The starting design is a nanobody of 121 residues, set against a PKD/Chitinase domain-containing protein from Chloroflexota. The target sequence may be just one domain of that protein.

Target: MPNGDKFGIGDEVKVIIRVSDPDGVKLFKWGVFTQNNVAVEGGDRNCGNATECGIDEEFEAVLEGTFQVGVEAEDANGKRTIETKQIYVG

Starting nanobody: EVQLVESGGGLVQAGGSLRLSCAASGRAFSLYDLGWFRQAPGKERTFVARIDSGGSSTYYADSVKGRFTISRDNAKNTVYLQMNSLKPEDTAIYYCAAWAFFSSSENPDYWGQGTQVTVSS

Residues are numbered sequentially along each chain, not by an antibody scheme. Every structure and binding outcome here is computed, and nothing has been measured.

The nanobody sits across several target strands and a neighboring loop. Its Leu31 and Tyr32 in CDR1, and Ala100, Phe101 and Phe102 in CDR3, gather around the target's Phe33. Its Tyr32, Asp109 and Tyr110 hydrogen-bond to the target loop running from Asn36 to Ala39, while Ser53 in CDR2 reaches the target's Lys29.

Will S53N let the nanobody engage the target more strongly? No, the prediction is weaker binding. The original serine hydrogen-bonds to the target's Lys29. Asparagine could do so in principle, but this candidate has no reliable pose, so the cause is unclear.

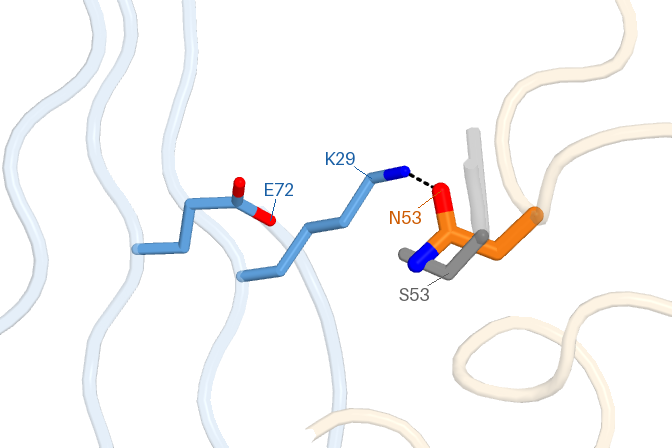
S53N beside the target's Lys29 and Glu72, with the old side chain in gray, the new one in orange and target residues in blue. Dashes in these pictures mark polar contacts in a single prediction; the discussion ignores those that don't recur across predictions.

True or false: S53Y with D109L would outperform the starting design? False, it is predicted to fall far behind, with no dependable placement. The edits replace side chains that hydrogen-bond to the target's Lys29 and Asn37. Tyrosine is much bulkier than serine, and leucine's side chain cannot hydrogen-bond, so either could contribute.

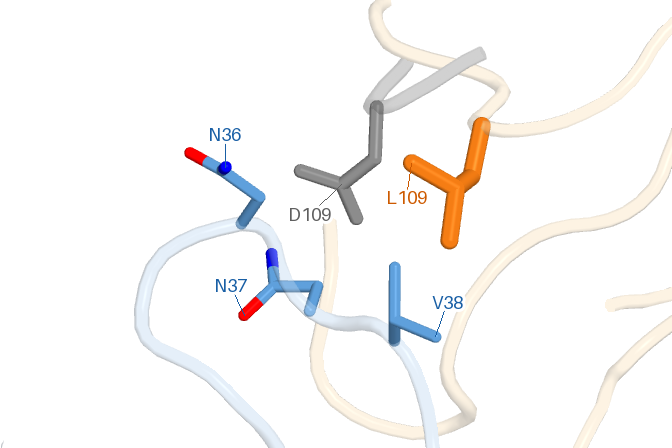
D109L near the target's Asn36, Asn37 and Val38.

What do S53W and F101M do to binding? They impair it severely in the prediction. The nanobody's Phe101 lies across the target's strands, touching Lys29, Trp30, Phe33 and the stretch from Gly70 to Glu72. Flexible methionine may be a poor substitute for that flat ring, but the pose is uncertain, and the large tryptophan at 53 could also be responsible.

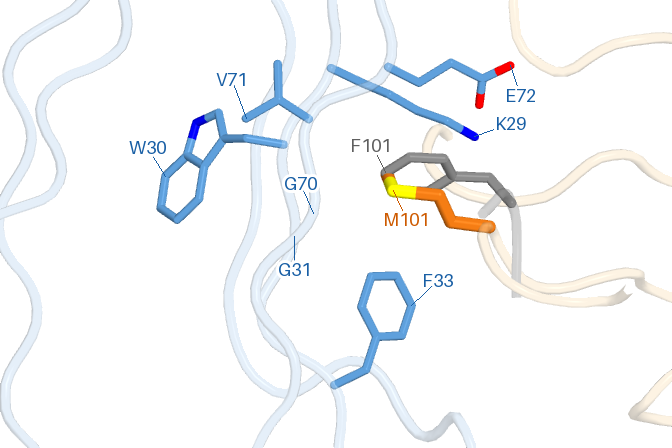
F101M among target residues including Phe33, Gly70, Val71 and Glu72.

Is binding diminished with F101L and F102Y? Yes, predicted binding drops sharply, and no convincing pose emerges. Both original CDR3 rings touch the target's Phe33, with Phe102 also resting on Thr84. Losing one ring and adding a hydroxyl to the other look like modest changes, yet together they are poorly tolerated.

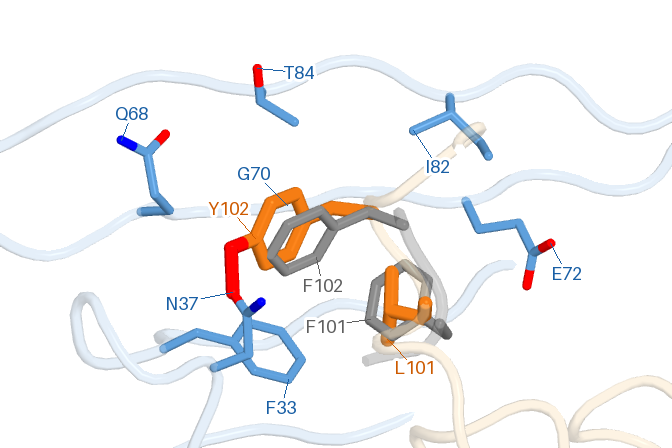
F101L and F102Y with target residues including Phe33, Gly70, Ile82 and Thr84.

What is the effect of F102W and D109N? Negative, by prediction. Tryptophan enlarges the ring that meets the target's Phe33 and Thr84, and asparagine removes the charge from a partner of the target's Asn37. Without a trustworthy pose, their effects cannot be separated.

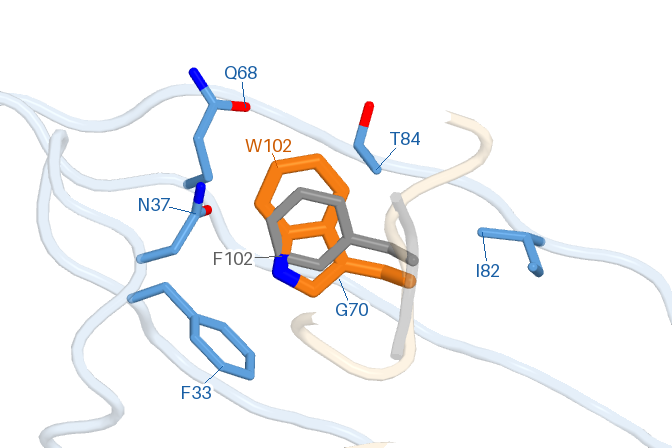
F102W near the target's Phe33, Asn37 and Thr84.

Will D109T and Y110F strengthen the hold on the target? No, the modelled hold is about as strong. In CDR3, Thr109 touches the target's Asn37 without the old hydrogen bond, and Phe110 trades a bond to the Asn36 backbone for packing on Val38. Elsewhere, the nanobody's Tyr32 loses its bond to Asn37, while its Arg27 gains a salt bridge to Glu41. Gains and losses may cancel, and neither edit is kept.

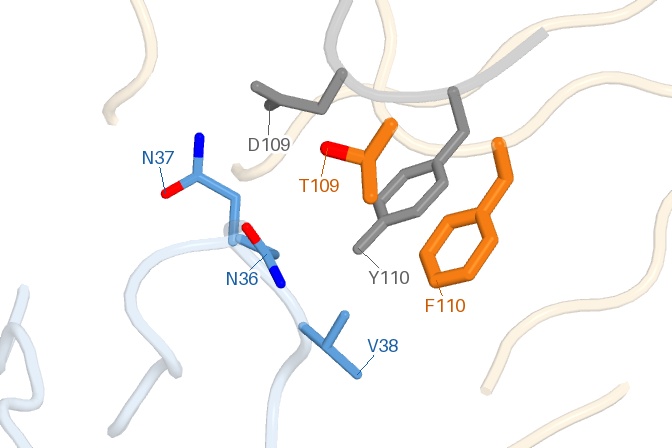
D109T and Y110F beside the target's Asn36, Asn37 and Val38.

True or false: G54N with F102E would beat the starting design? False, the computed result is far worse, and the pose is unresolved. Gly54 in CDR2 only grazes the target's Lys29, whereas Phe102 packs against Phe33 and Thr84. Putting a charge against that aromatic surface is a plausible cause, though the asparagine is not tested alone.

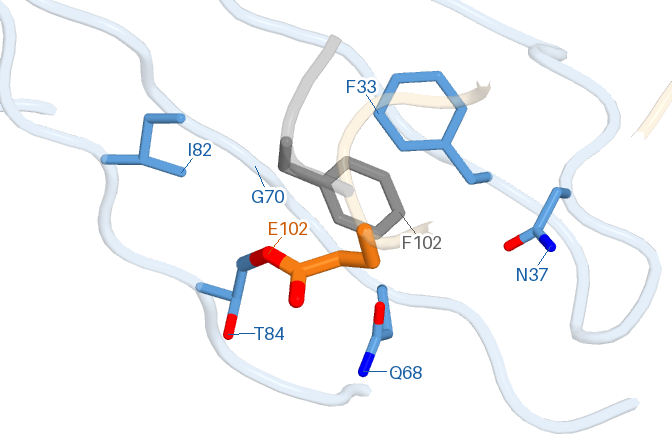
F102E near the target's Phe33, Ile82 and Thr84.

What do S53D and G54F do to binding? They enhance it, according to the prediction. Asp53 forms a salt bridge and a backbone hydrogen bond with the target's Lys29, despite sitting near the like-charged Glu72. Where glycine offered almost nothing, Phe54 spreads over the target's Leu27, Lys29, Glu72 and Arg80. Long charged side chains have nonpolar stems on which a ring can rest. The nanobody's Phe101 also leaves Lys29 and Trp30 and picks up Ile82. Both edits go forward in what is now the best design so far.

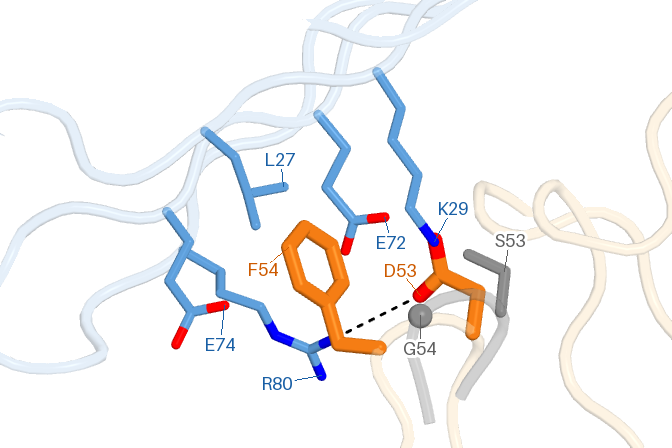
S53D and G54F with the target's Leu27, Lys29, Glu72, Glu74 and Arg80.

Is binding diminished by D53S and F54I? Yes, it is predicted to weaken. The restored serine hydrogen-bonds to the target's Glu72, but the Lys29 salt bridge is gone. Isoleucine keeps much of the ring's packing yet misses Arg80, and the nanobody's Asp52 now lies close to Glu72, acid against acid. The charge at 53, the ring at 54 or both seem to matter, and they stay.

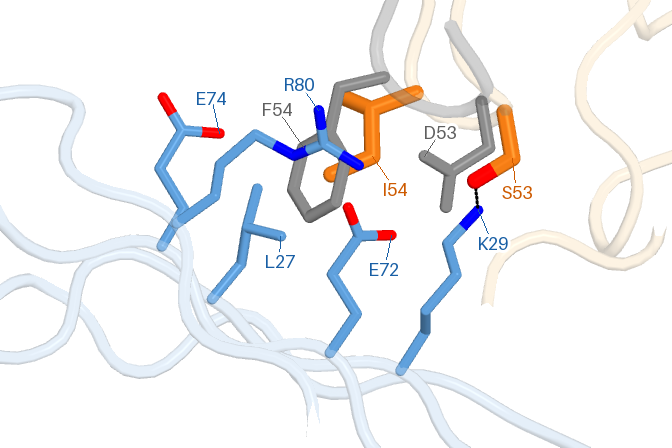
D53S and F54I with the target's Leu27, Lys29, Glu72 and Arg80.

What is the effect of Y110F alone? Positive, as computed. Removing the hydroxyl costs the hydrogen bond to the target's Asn36 backbone, while the ring still packs on Asn37 and Val38. No new contact explains the gain, although that bond may not have repaid the cost of pulling a hydroxyl out of water. Phe110 joins the best design so far.

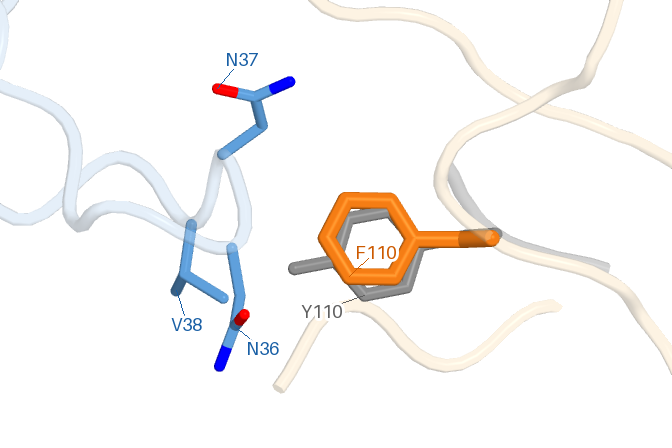
Y110F beside the target's Asn36, Asn37 and Val38.

Will S30Y make the nanobody engage more strongly? No, it is expected to bind about as well. This CDR1 position keeps its backbone hydrogen bond to the target's Lys29, and tyrosine adds packing and a hydrogen bond at Gly43. Extra contacts do not guarantee a gain, and serine stays.

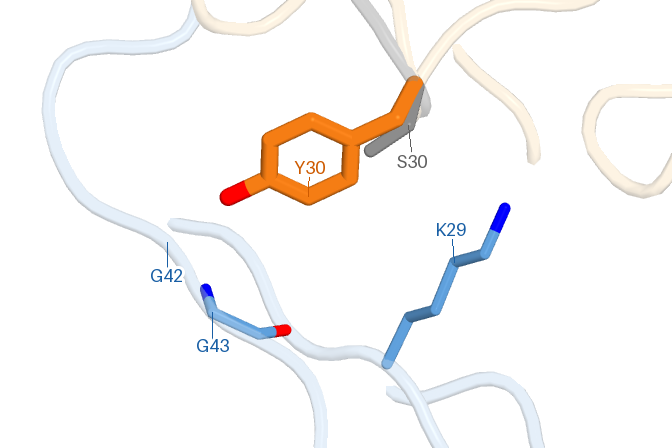
S30Y near the target's Lys29, Gly42 and Gly43.

True or false: L31A would outperform the best design so far? False, it is predicted to underperform. Leu31 in CDR1 touches both Lys29 and Phe33 on the target, while alanine reaches only Phe33. This single edit suggests that leucine's length fills useful space between them.

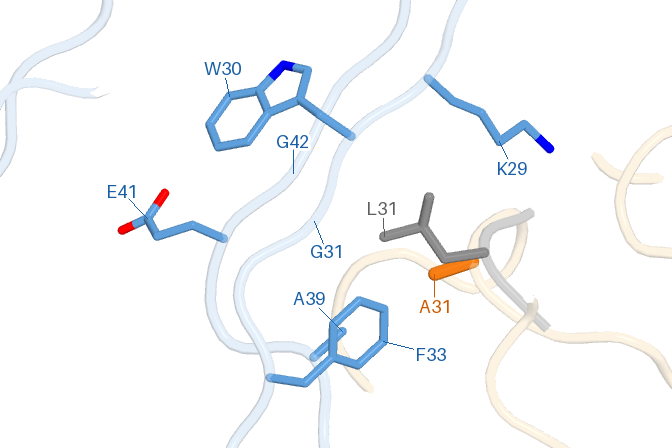
L31A with target residues including Lys29, Gly31 and Phe33.

What do R27H and F54W do to binding? They leave predicted binding about unchanged. Arg27 in CDR1 hydrogen-bonds to the backbone of the target's Val40, whereas histidine makes no lasting contact. Trp54 covers much the same patch as phenylalanine, losing a contact with Glu74 but adding a hydrogen bond to Glu72. Either both edits matter little or they offset each other, and neither is adopted.

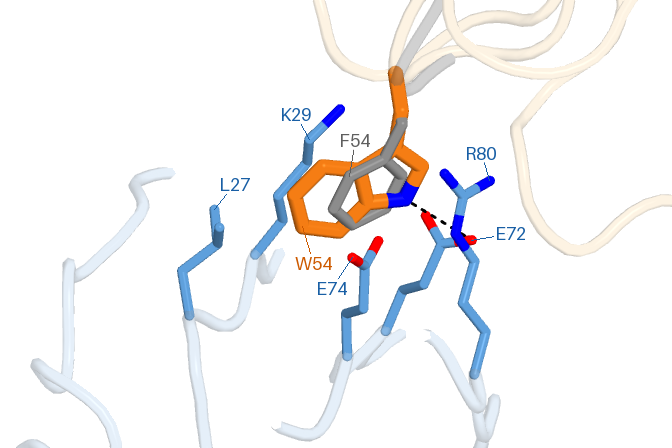
F54W with the target's Leu27, Lys29, Glu72, Glu74 and Arg80.

Is binding diminished with S56D and F101E? Yes, heavily so in the prediction. In CDR2, Asp56 turns serine's hydrogen bond with the target's Arg80 into a salt bridge, though it lies near the acidic Glu74. Glu101 gives up the ring's packing on Phe33, Gly70, Val71 and Ile82 and puts a negative charge beside Glu72. That lost packing and likely repulsion make F101E the stronger suspect.

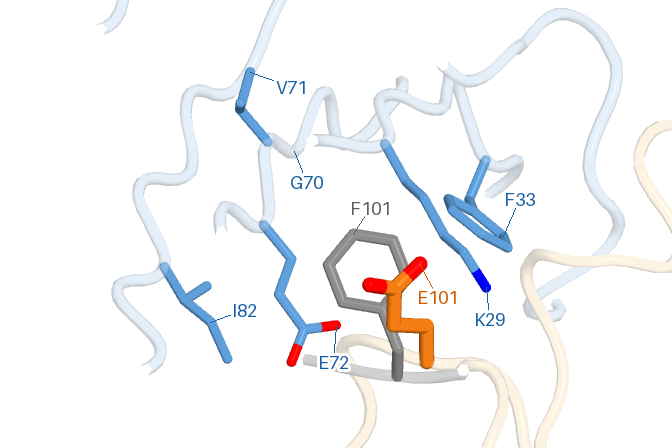
F101E among the target's Phe33, Gly70, Val71, Glu72 and Ile82.

What is the effect of F54M and F102E? Negative, and the predicted loss is large. The ring at 54 covers the target's surface from Leu27 to Arg80, and the ring at 102 meets Phe33, Asn37 and Thr84. With both gone, there is no credible pose. Glu102 now appears in two very poor candidates, which casts suspicion on it without clearing methionine.

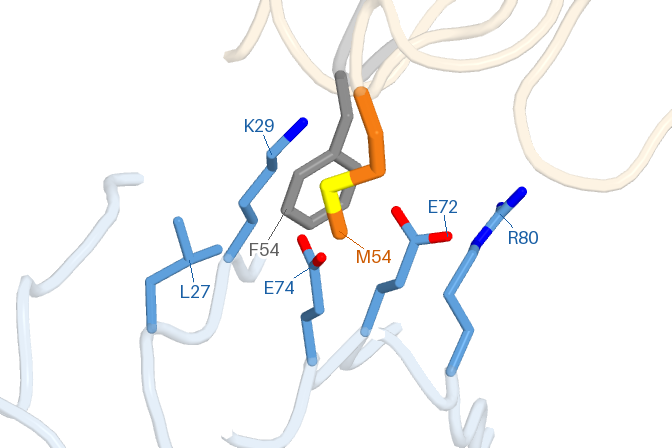
F54M with the target's Leu27, Lys29, Glu72 and Arg80.

Will A28F and S56D let the nanobody engage more strongly? Yes, the prediction is stronger binding. Ala28 in CDR1 merely brushes the target's Ala39, but phenylalanine lies along Ala39, Val40, Glu41 and Gly42, where glycine's lack of a side chain may leave room for a ring. Asp56 packs on the target's Arg80 and again forms the salt bridge, while the nanobody's Phe54 loses touch with Glu74. The edits share the credit and both are kept. The result also supports F101E as the main problem in the earlier S56D pairing.

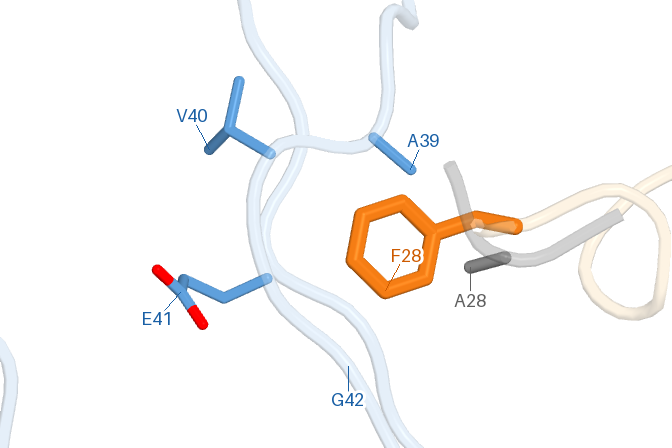
A28F beside the target's Ala39, Val40, Glu41 and Gly42.

That candidate is the best overall, carrying A28F, S53D, G54F, S56D and Y110F. It is predicted to bind far better than the starting design, with moderate confidence in the modelled interface.

Final nanobody: EVQLVESGGGLVQAGGSLRLSCAASGRFFSLYDLGWFRQAPGKERTFVARIDDFGDSTYYADSVKGRFTISRDNAKNTVYLQMNSLKPEDTAIYYCAAWAFFSSSENPDFWGQGTQVTVSS

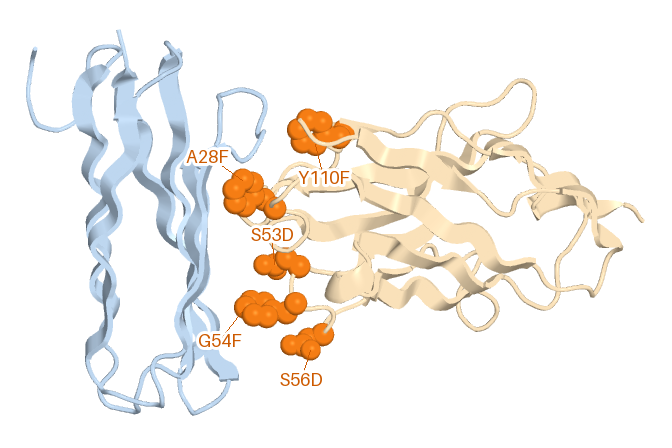
The final complex, with the target in pale blue, the nanobody in pale orange and side chains that differ from the start as orange spheres.

So what does this target want? The predictions favor a hydrophobic center around its Phe33, supplied by the nanobody's Leu31, Tyr32, Ala100, Phe101 and Phe102. Around that center, they favor aromatic rings at nanobody position 28, along the target's Ala39 to Gly42, and at 54, over Leu27, Lys29, Glu72 and Arg80. The favored designs pair those rings with aspartates at 53 and 56, facing the target's Lys29 and Arg80, so rings and charges are supported only in combination. At the target's Asn37 and Val38, phenylalanine is preferred to tyrosine at 110, with Asp109 retaining its hydrogen bond.

The predictions argue against shortening Leu31, placing asparagine at 53, or replacing the rings at 101 and 102, particularly with acids. Every candidate that changes either of those rings fares worse, although each carries a second edit. Negative charge appears most useful where it meets a lysine or arginine without displacing the packing around the target's Phe33.